# Substitutions in a minibinder against a sigma-70 region 4 domain protein

The target is an RNA polymerase sigma-70 region 4 domain-containing protein from Oscillatoriales.

Target sequence: MAVLNLQYLIDIQEGLGFAEQLVFSNTGQSLSDIQRAVLQKSWQGQRKTYDHIAQELGYSASYIKQTVAPKLWKLFSEALGEKVSKTNFRSVLERRQVNQE

Starting binder sequence: MKELEKLAKSIGKVAGELNEILEPLDDLYEEVDRIDKEKGIDLTFEKAVVQSTFNFIDTPNRQVYFMLGKVERKIAKAKAKEEALKKLGLL

Predicted structure:
Amino acid sequence: MAVLNLQYLIDIQEGLGFAEQLVFSNTGQSLSDIQRAVLQKSWQGQRKTYDHIAQELGYSASYIKQTVAPKLWKLFSEALGEKVSKTNFRSVLERRQVNQE
Amino acid sequence: MKELEKLAKSIGKVAGELNEILEPLDDLYEEVDRIDKEKGIDLTFEKAVVQSTFNFIDTPNRQVYFMLGKVERKIAKAKAKEEALKKLGLL
């Protein structure tokens, strides 16, 4: 069994700051408060569903799933020129941080 | 140099294809979790299997993305060296 131990754990606040900086640098836009909250909840080590995120933030699951999250990932995708989604955003951001070194 | 660029494209293709598998697994987890909570049907085992399957694919794919970044950095360093040599008239 190969255990992949290439650990460059980003503190969640440092990772959020990096992500916001990338979006702003490439688009001139800042994340809205709800977009930032969804990103933060999606970043946590234990994967949260959109239903859980919506419940914790006090919004309908439909609003998070159909409006907020798609716009959030589209903004990152446009800012970075590659597909970004709930399932890959951490990997994309971590890869980009490595490239700046 | 062309070889590293081809390698980066191949790695990116693999990372992308694995993520295409991860997306329906994430959707499945959300559906199983919803049924468990809303219908009161105990799906603890099913949730664990979906979560484990997702994690066993996702964890190595994060390393694939990391490897892509390292290859991209090697490409960038090689281009900077080539540019420096051209400025000195050595290429």

All structures and binding effects here are computed, not measured, and may be mistaken.

Variant 1. Tyr65 to Asn and Phe66 to Met, in the binder's second helix, leave predicted binding unchanged. Tyr65 hydrogen-bonds to target Asn88, whereas Asn65 bonds to target Arg95; both rest against target Ser91. Phe66 touches target Tyr8 and Val98, and Met66 meets Leu6 instead. The exchanges may roughly cancel, and the starting design remains the current lead.

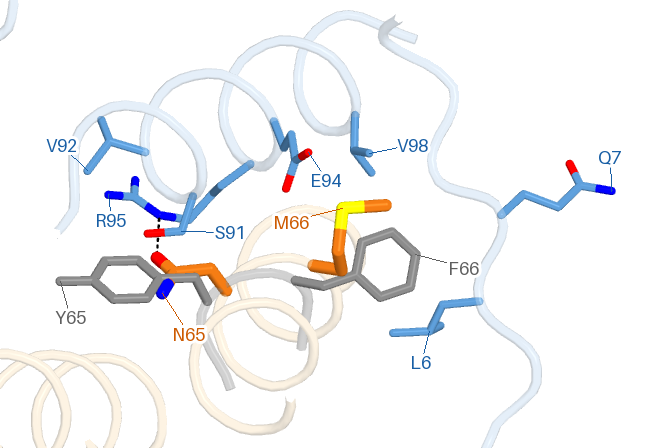
Tyr65 to Asn and Phe66 to Met near target Leu6, Ser91, Arg95 and Val98, with old side chains gray, new ones orange and target residues blue. Here and below, any dashes link polar atoms that lie close in one sampled model; the description keeps to bonds found in a majority of the models.

Variant 2. With Thr53 to Ile and Lys77 to Arg, both in the second helix, predicted affinity is higher. Neither position holds a steady contact with the target before or after. Elsewhere, binder Arg73 trades a backbone hydrogen bond with target Glu101 for a salt bridge, and binder Phe66 slips off target Val98. The benefit may be indirect and cannot be assigned to either substitution. Both enter the current lead.

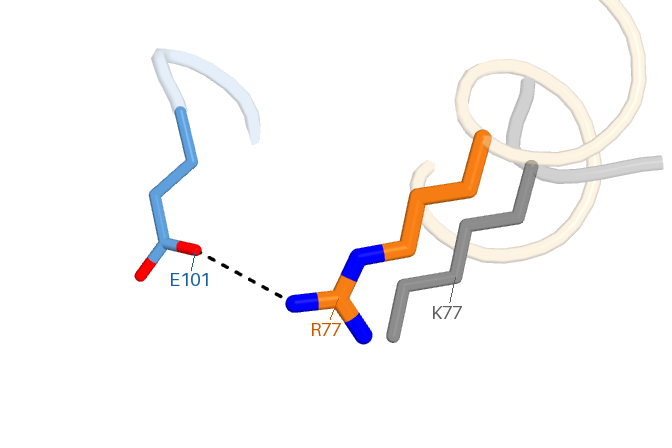
Lys77 to Arg, with target Glu101.

Variant 3. Arg34 to Leu, in the first helix, makes no appreciable difference to computed binding. The arginine only grazes target Asp51, and the leucine has no lasting contact. Binder Glu30 no longer sits close to the like charge of Asp51, but this brings no evident benefit. The substitution is not kept.

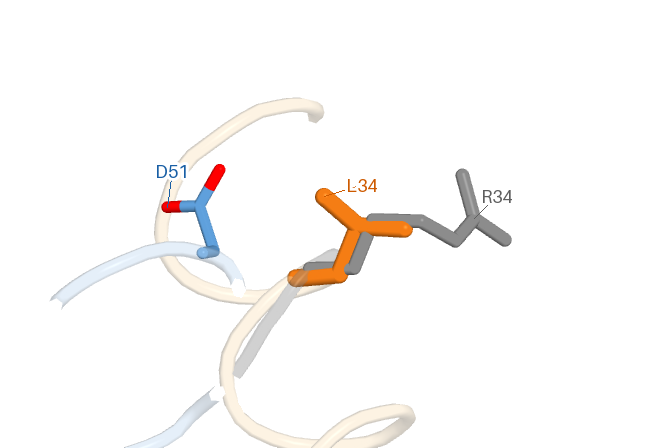
Arg34 to Leu, with target Asp51.

Variant 4. Glu30 to Arg, in the first helix, sends computed binding sharply down. Glu30 lies against target Thr49 and Tyr50, hydrogen-bonds to the Tyr50 backbone and pairs with target Lys86. The variant cannot be placed reliably on the target, so its contacts are unknown. Although arginine might seem to suit nearby target Asp51, it probably forfeits the backbone bond and brings a bulky positive group toward Lys86. Glu30 stays.

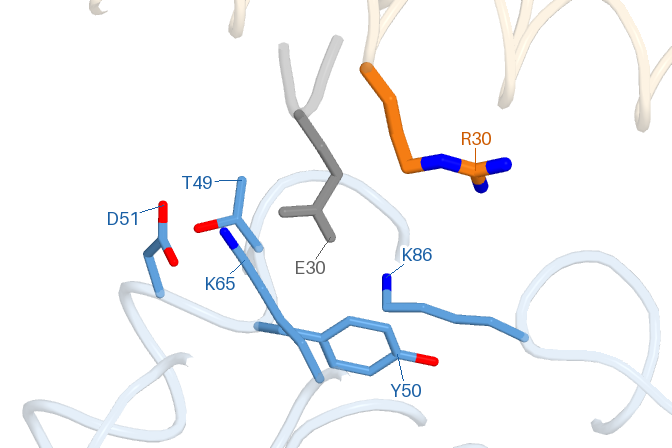
Glu30 to Arg, with target Thr49, Tyr50, Asp51, Lys65 and Lys86.

Variant 5. The modelled interaction gets stronger with Asn61 to Met, in the second helix. Asn61 has no stable partner, while the longer, nonpolar methionine reaches target Asn88, plausibly filling unused space. The gain comes even though the salt bridges from binder Glu30 to target Lys86 and from binder Arg73 to target Glu101 lapse, as does the hydrogen bond from binder Glu72 to target Asn99. Arg73 regains its backbone bond to Glu101. This variant becomes the current lead.

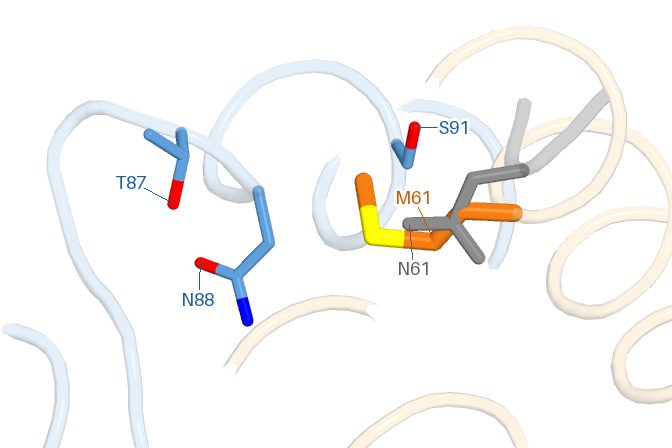
Asn61 to Met, with target Thr87, Asn88 and Ser91.

Variant 6. Asp58 to Tyr and Arg62 to Tyr, a turn apart on the second helix, come out ahead in the prediction. Position 58 remains a glancing contact, shifting from target Tyr8 and Thr87 to Thr87, Arg90 and Ser91. Arg62 lies against target Leu6 and Tyr8 in the current lead, whereas Tyr62 rests on target Ser91 and Glu94 and hydrogen-bonds to the latter. The bridge from binder Glu30 to target Lys86 returns, and binder Asp33 settles against target Thr49. The rings may cover this target helix better, though their contributions are not separated. Both are carried forward.

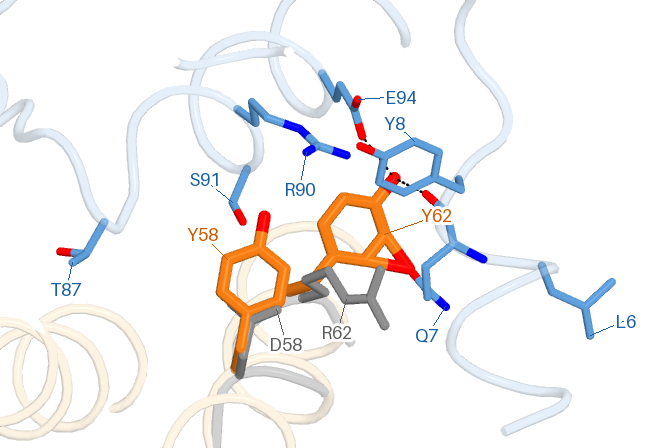
Asp58 to Tyr and Arg62 to Tyr, with target Leu6, Tyr8, Thr87, Arg90, Ser91 and Glu94.

Variant 7. Gly16 to Met, in the first helix, together with Tyr62 to Lys, leaves predicted affinity about level. Position 16 has no regular target partner in either form. Lys62 gives up the tyrosine's hold on target Glu94 and only brushes Ser91. Binder Glu30, Asp33 and Tyr65 also lose their respective contacts with target Lys86, Thr49 and Arg95. These losses carry no evident cost, and the current lead stands.

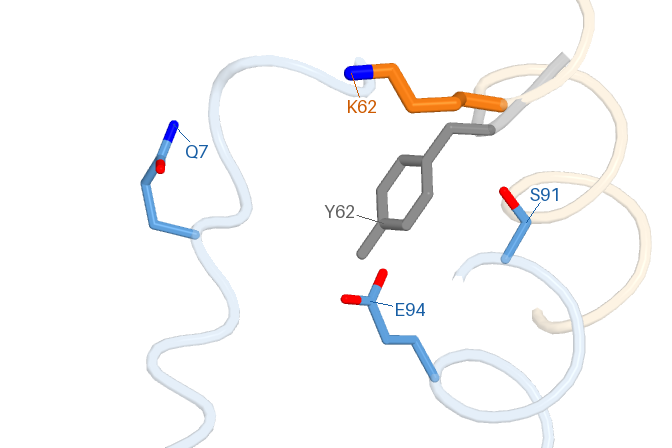
Tyr62 to Lys, with target Gln7, Ser91 and Glu94.

Variant 8. Predicted affinity is much lower with Asn19 to Gln, in the first helix. Asn19 hydrogen-bonds to Ser85 and Thr87 in a target loop and sits against Asn88. Gln19 keeps the Ser85 bond and the Asn88 contact, but bonds to Asn88 in place of Thr87. The amide is the same and only one methylene is added, so the size of the penalty suggests that this loop demands a precise reach. Asn19 is retained.

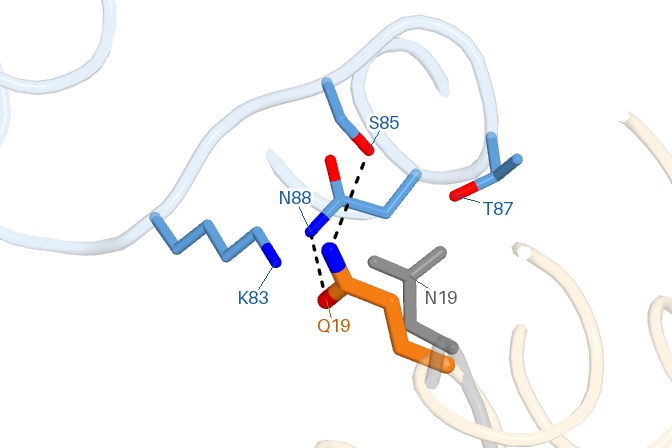
Asn19 to Gln, with target Lys83, Ser85, Thr87 and Asn88.

Variant 9. Tyr62 to Lys on its own leaves the modelled interaction about as strong as before. The lysine again skims target Ser91 without engaging Glu94, and the same contacts lapse elsewhere, while binder Asn19 adds a bond to the backbone of target Asn88. The Tyr62 ring thus appears dispensable. The gain in variant 6 may owe more to the change at position 58 or to removing Arg62. The lysine is not adopted.

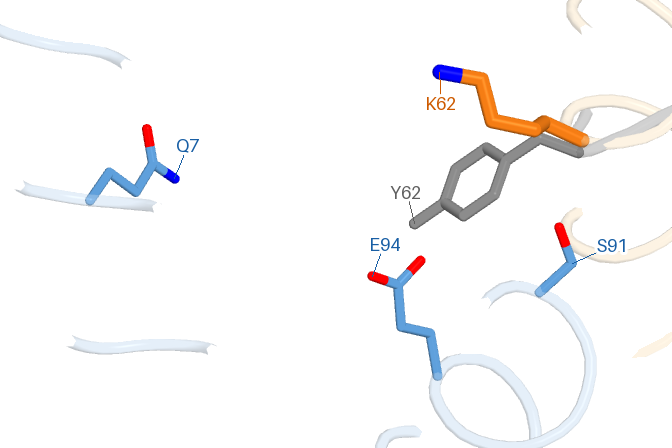
Tyr62 to Lys, near target Gln7, Ser91 and Glu94.

Variant 10. Gln51 to Glu, in the second helix, comes out neither ahead nor behind in the prediction. Gln51 lightly touches target Gln46 and Arg47. Glu51 leans on Arg47 but forms no salt bridge despite their opposite charges, and binder Asp33 loses target Thr49. The current lead keeps Gln51.

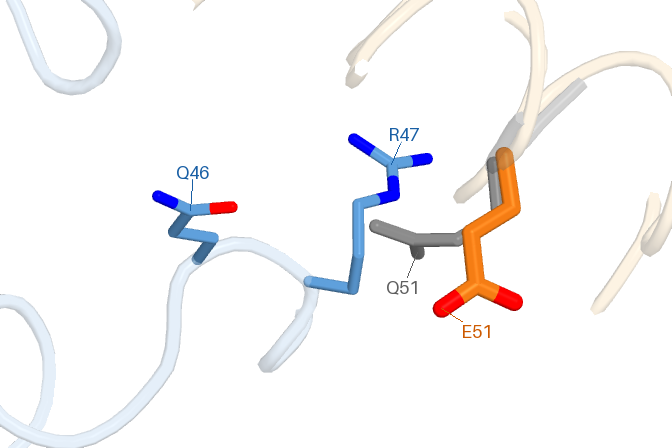
Gln51 to Glu, with target Gln46 and Arg47.

Variant 11. When Gln51 to Glu is combined with Tyr62 to Lys, predicted binding is essentially unchanged. This time Glu51 has no steady target contact, suggesting that its approach to target Arg47 is loose. Lys62 gives up target Glu94 as before. Neither substitution is kept.

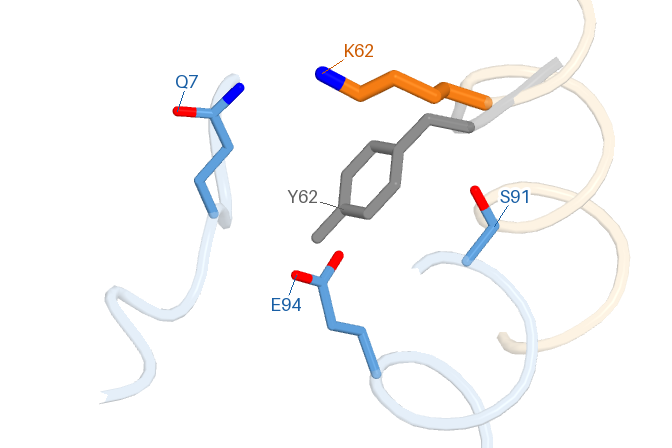
Tyr62 to Lys, beside target Gln7, Ser91 and Glu94.

Variant 12. Computed binding holds steady with Tyr62 to Lys and Lys70 to Met, both in the second helix. Lys62 again retains only a faint contact with target Ser91. Lys70 just reaches target Asn99, and Met70 has no consistent partner, so there seems little to lose there. The current lead is unaltered.

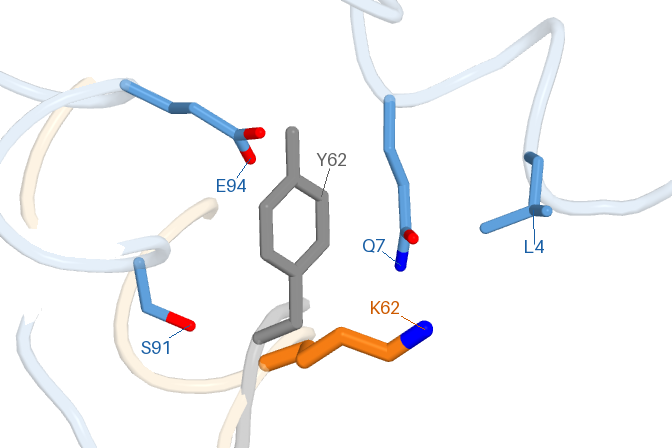
Tyr62 to Lys, with target Leu4, Gln7, Ser91 and Glu94.

Variant 13. Phe66 to Asp and Glu72 to Val, in the second helix, fall far behind in the prediction. No dependable binding arrangement emerges. In the current lead, Phe66 only skirts target Val98, while Glu72 forms a salt bridge with target Arg95 and a hydrogen bond with Asn99. Valine can supply neither bond, and aspartate would put a charge near a nonpolar side chain. Both new residues also favor helices less. Either substitution could be responsible, and both are dropped.

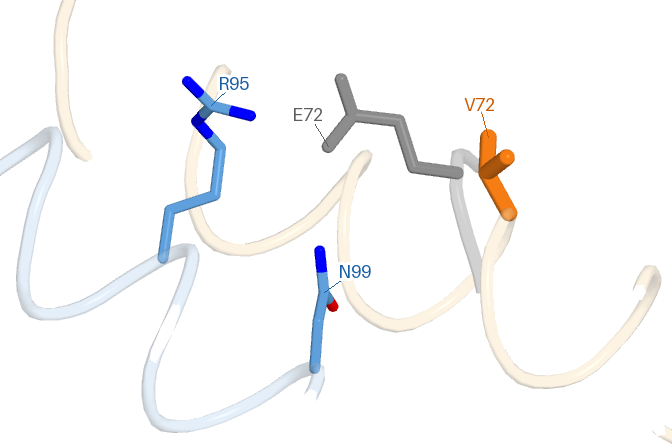
Glu72 to Val, with the variant overlaid on the earlier design's pose beside target Arg95 and Asn99.

Variant 14. Lys70 to Met alone has no clear effect on predicted affinity. The lysine's marginal contact with target Asn99 disappears, and binder Arg73 comes to rest against that residue. Position 70 seems peripheral, and the current lead keeps its lysine.

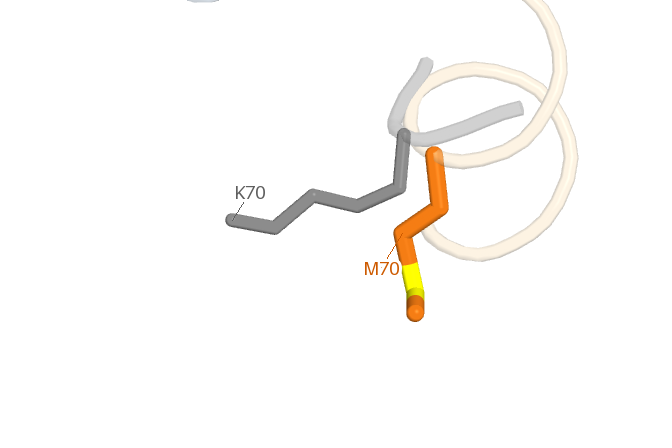
Lys70 to Met, with no target residue near enough to be drawn.

Variant 15. With Glu23 to Met, in the first helix, predicted binding is greatly reduced. Glu23 pairs with target Lys83, hydrogen-bonds to Ser85 and lies against Thr87. The variant finds no convincing position on the target. Methionine has a similar reach but no carboxylate, which suggests that this loop needs the charge and hydrogen bonding of glutamate. Glu23 stays.

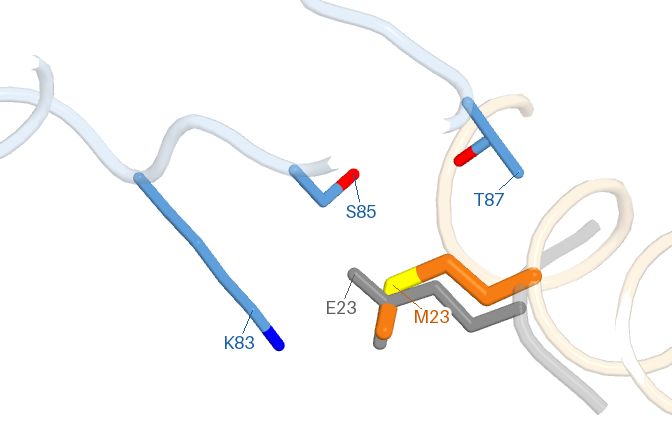
Glu23 to Met, with target Lys83, Ser85 and Thr87.

Variant 16. Tyr62 to Lys with Ala78 to Glu, both in the second helix, produces no real shift in computed binding. Position 78 makes no steady target contact with either side chain. Lys62 once more gives up target Glu94, while binder Tyr65 loses target Arg95 and binder Arg73 meets target Asn99. Neither substitution is carried forward.

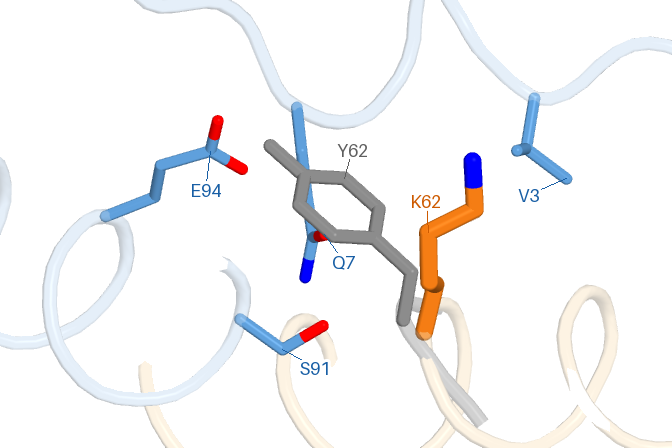
Tyr62 to Lys, with target Val3, Gln7, Ser91 and Glu94.

The best design overall is variant 6, whose predicted affinity is far higher than that of the starting design. It carries Thr53 to Ile, Asp58 to Tyr, Asn61 to Met, Arg62 to Tyr and Lys77 to Arg, all in the second helix.

Final binder sequence: MKELEKLAKSIGKVAGELNEILEPLDDLYEEVDRIDKEKGIDLTFEKAVVQSIFNFIYTPMYQVYFMLGKVERKIARAKAKEEALKKLGLL

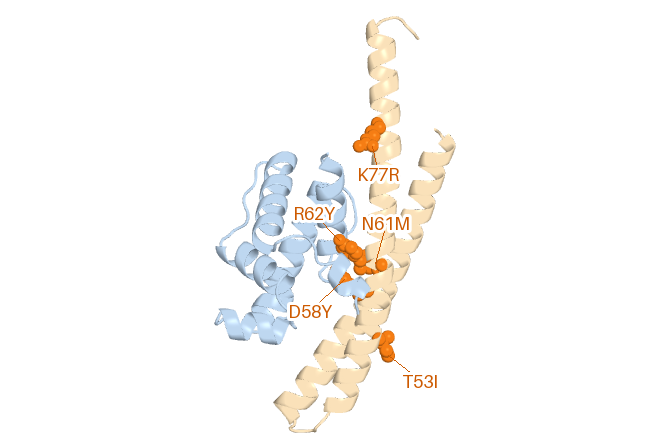
The final complex, with the target pale blue, the binder pale orange and the side chains that differ from the start as orange spheres.

The predictions favor a binder whose first helix matches the target loop from Lys83 to Asn88 with precise polar groups. Binder position 19 calls for the short amide of asparagine, bonded to target Ser85 and Thr87, and position 23 for a carboxylate facing target Lys83 and Ser85. Binder Glu30 suits the backbone of target Tyr50 and the charge of Lys86, which also pairs with binder Asp26, a residue not varied here.

On the second helix, the predictions favor methionine at position 61 against target Asn88, with binder Tyr65 lying along target Asn88, Ser91, Val92 and Arg95. Binder Glu72, facing target Arg95 and Asn99, looks worth preserving, although it is never changed alone. Ile53 with Arg77, and Tyr58 with Tyr62, are supported only as pairs, and position 62 accepts lysine about as well as tyrosine. The substitutions tried at binder positions 16, 34, 51, 70 and 78 offer no predicted gain. The changes to avoid are lengthening Asn19, making position 23 nonpolar, reversing the charge at position 30, and combining aspartate at 66 with valine at 72.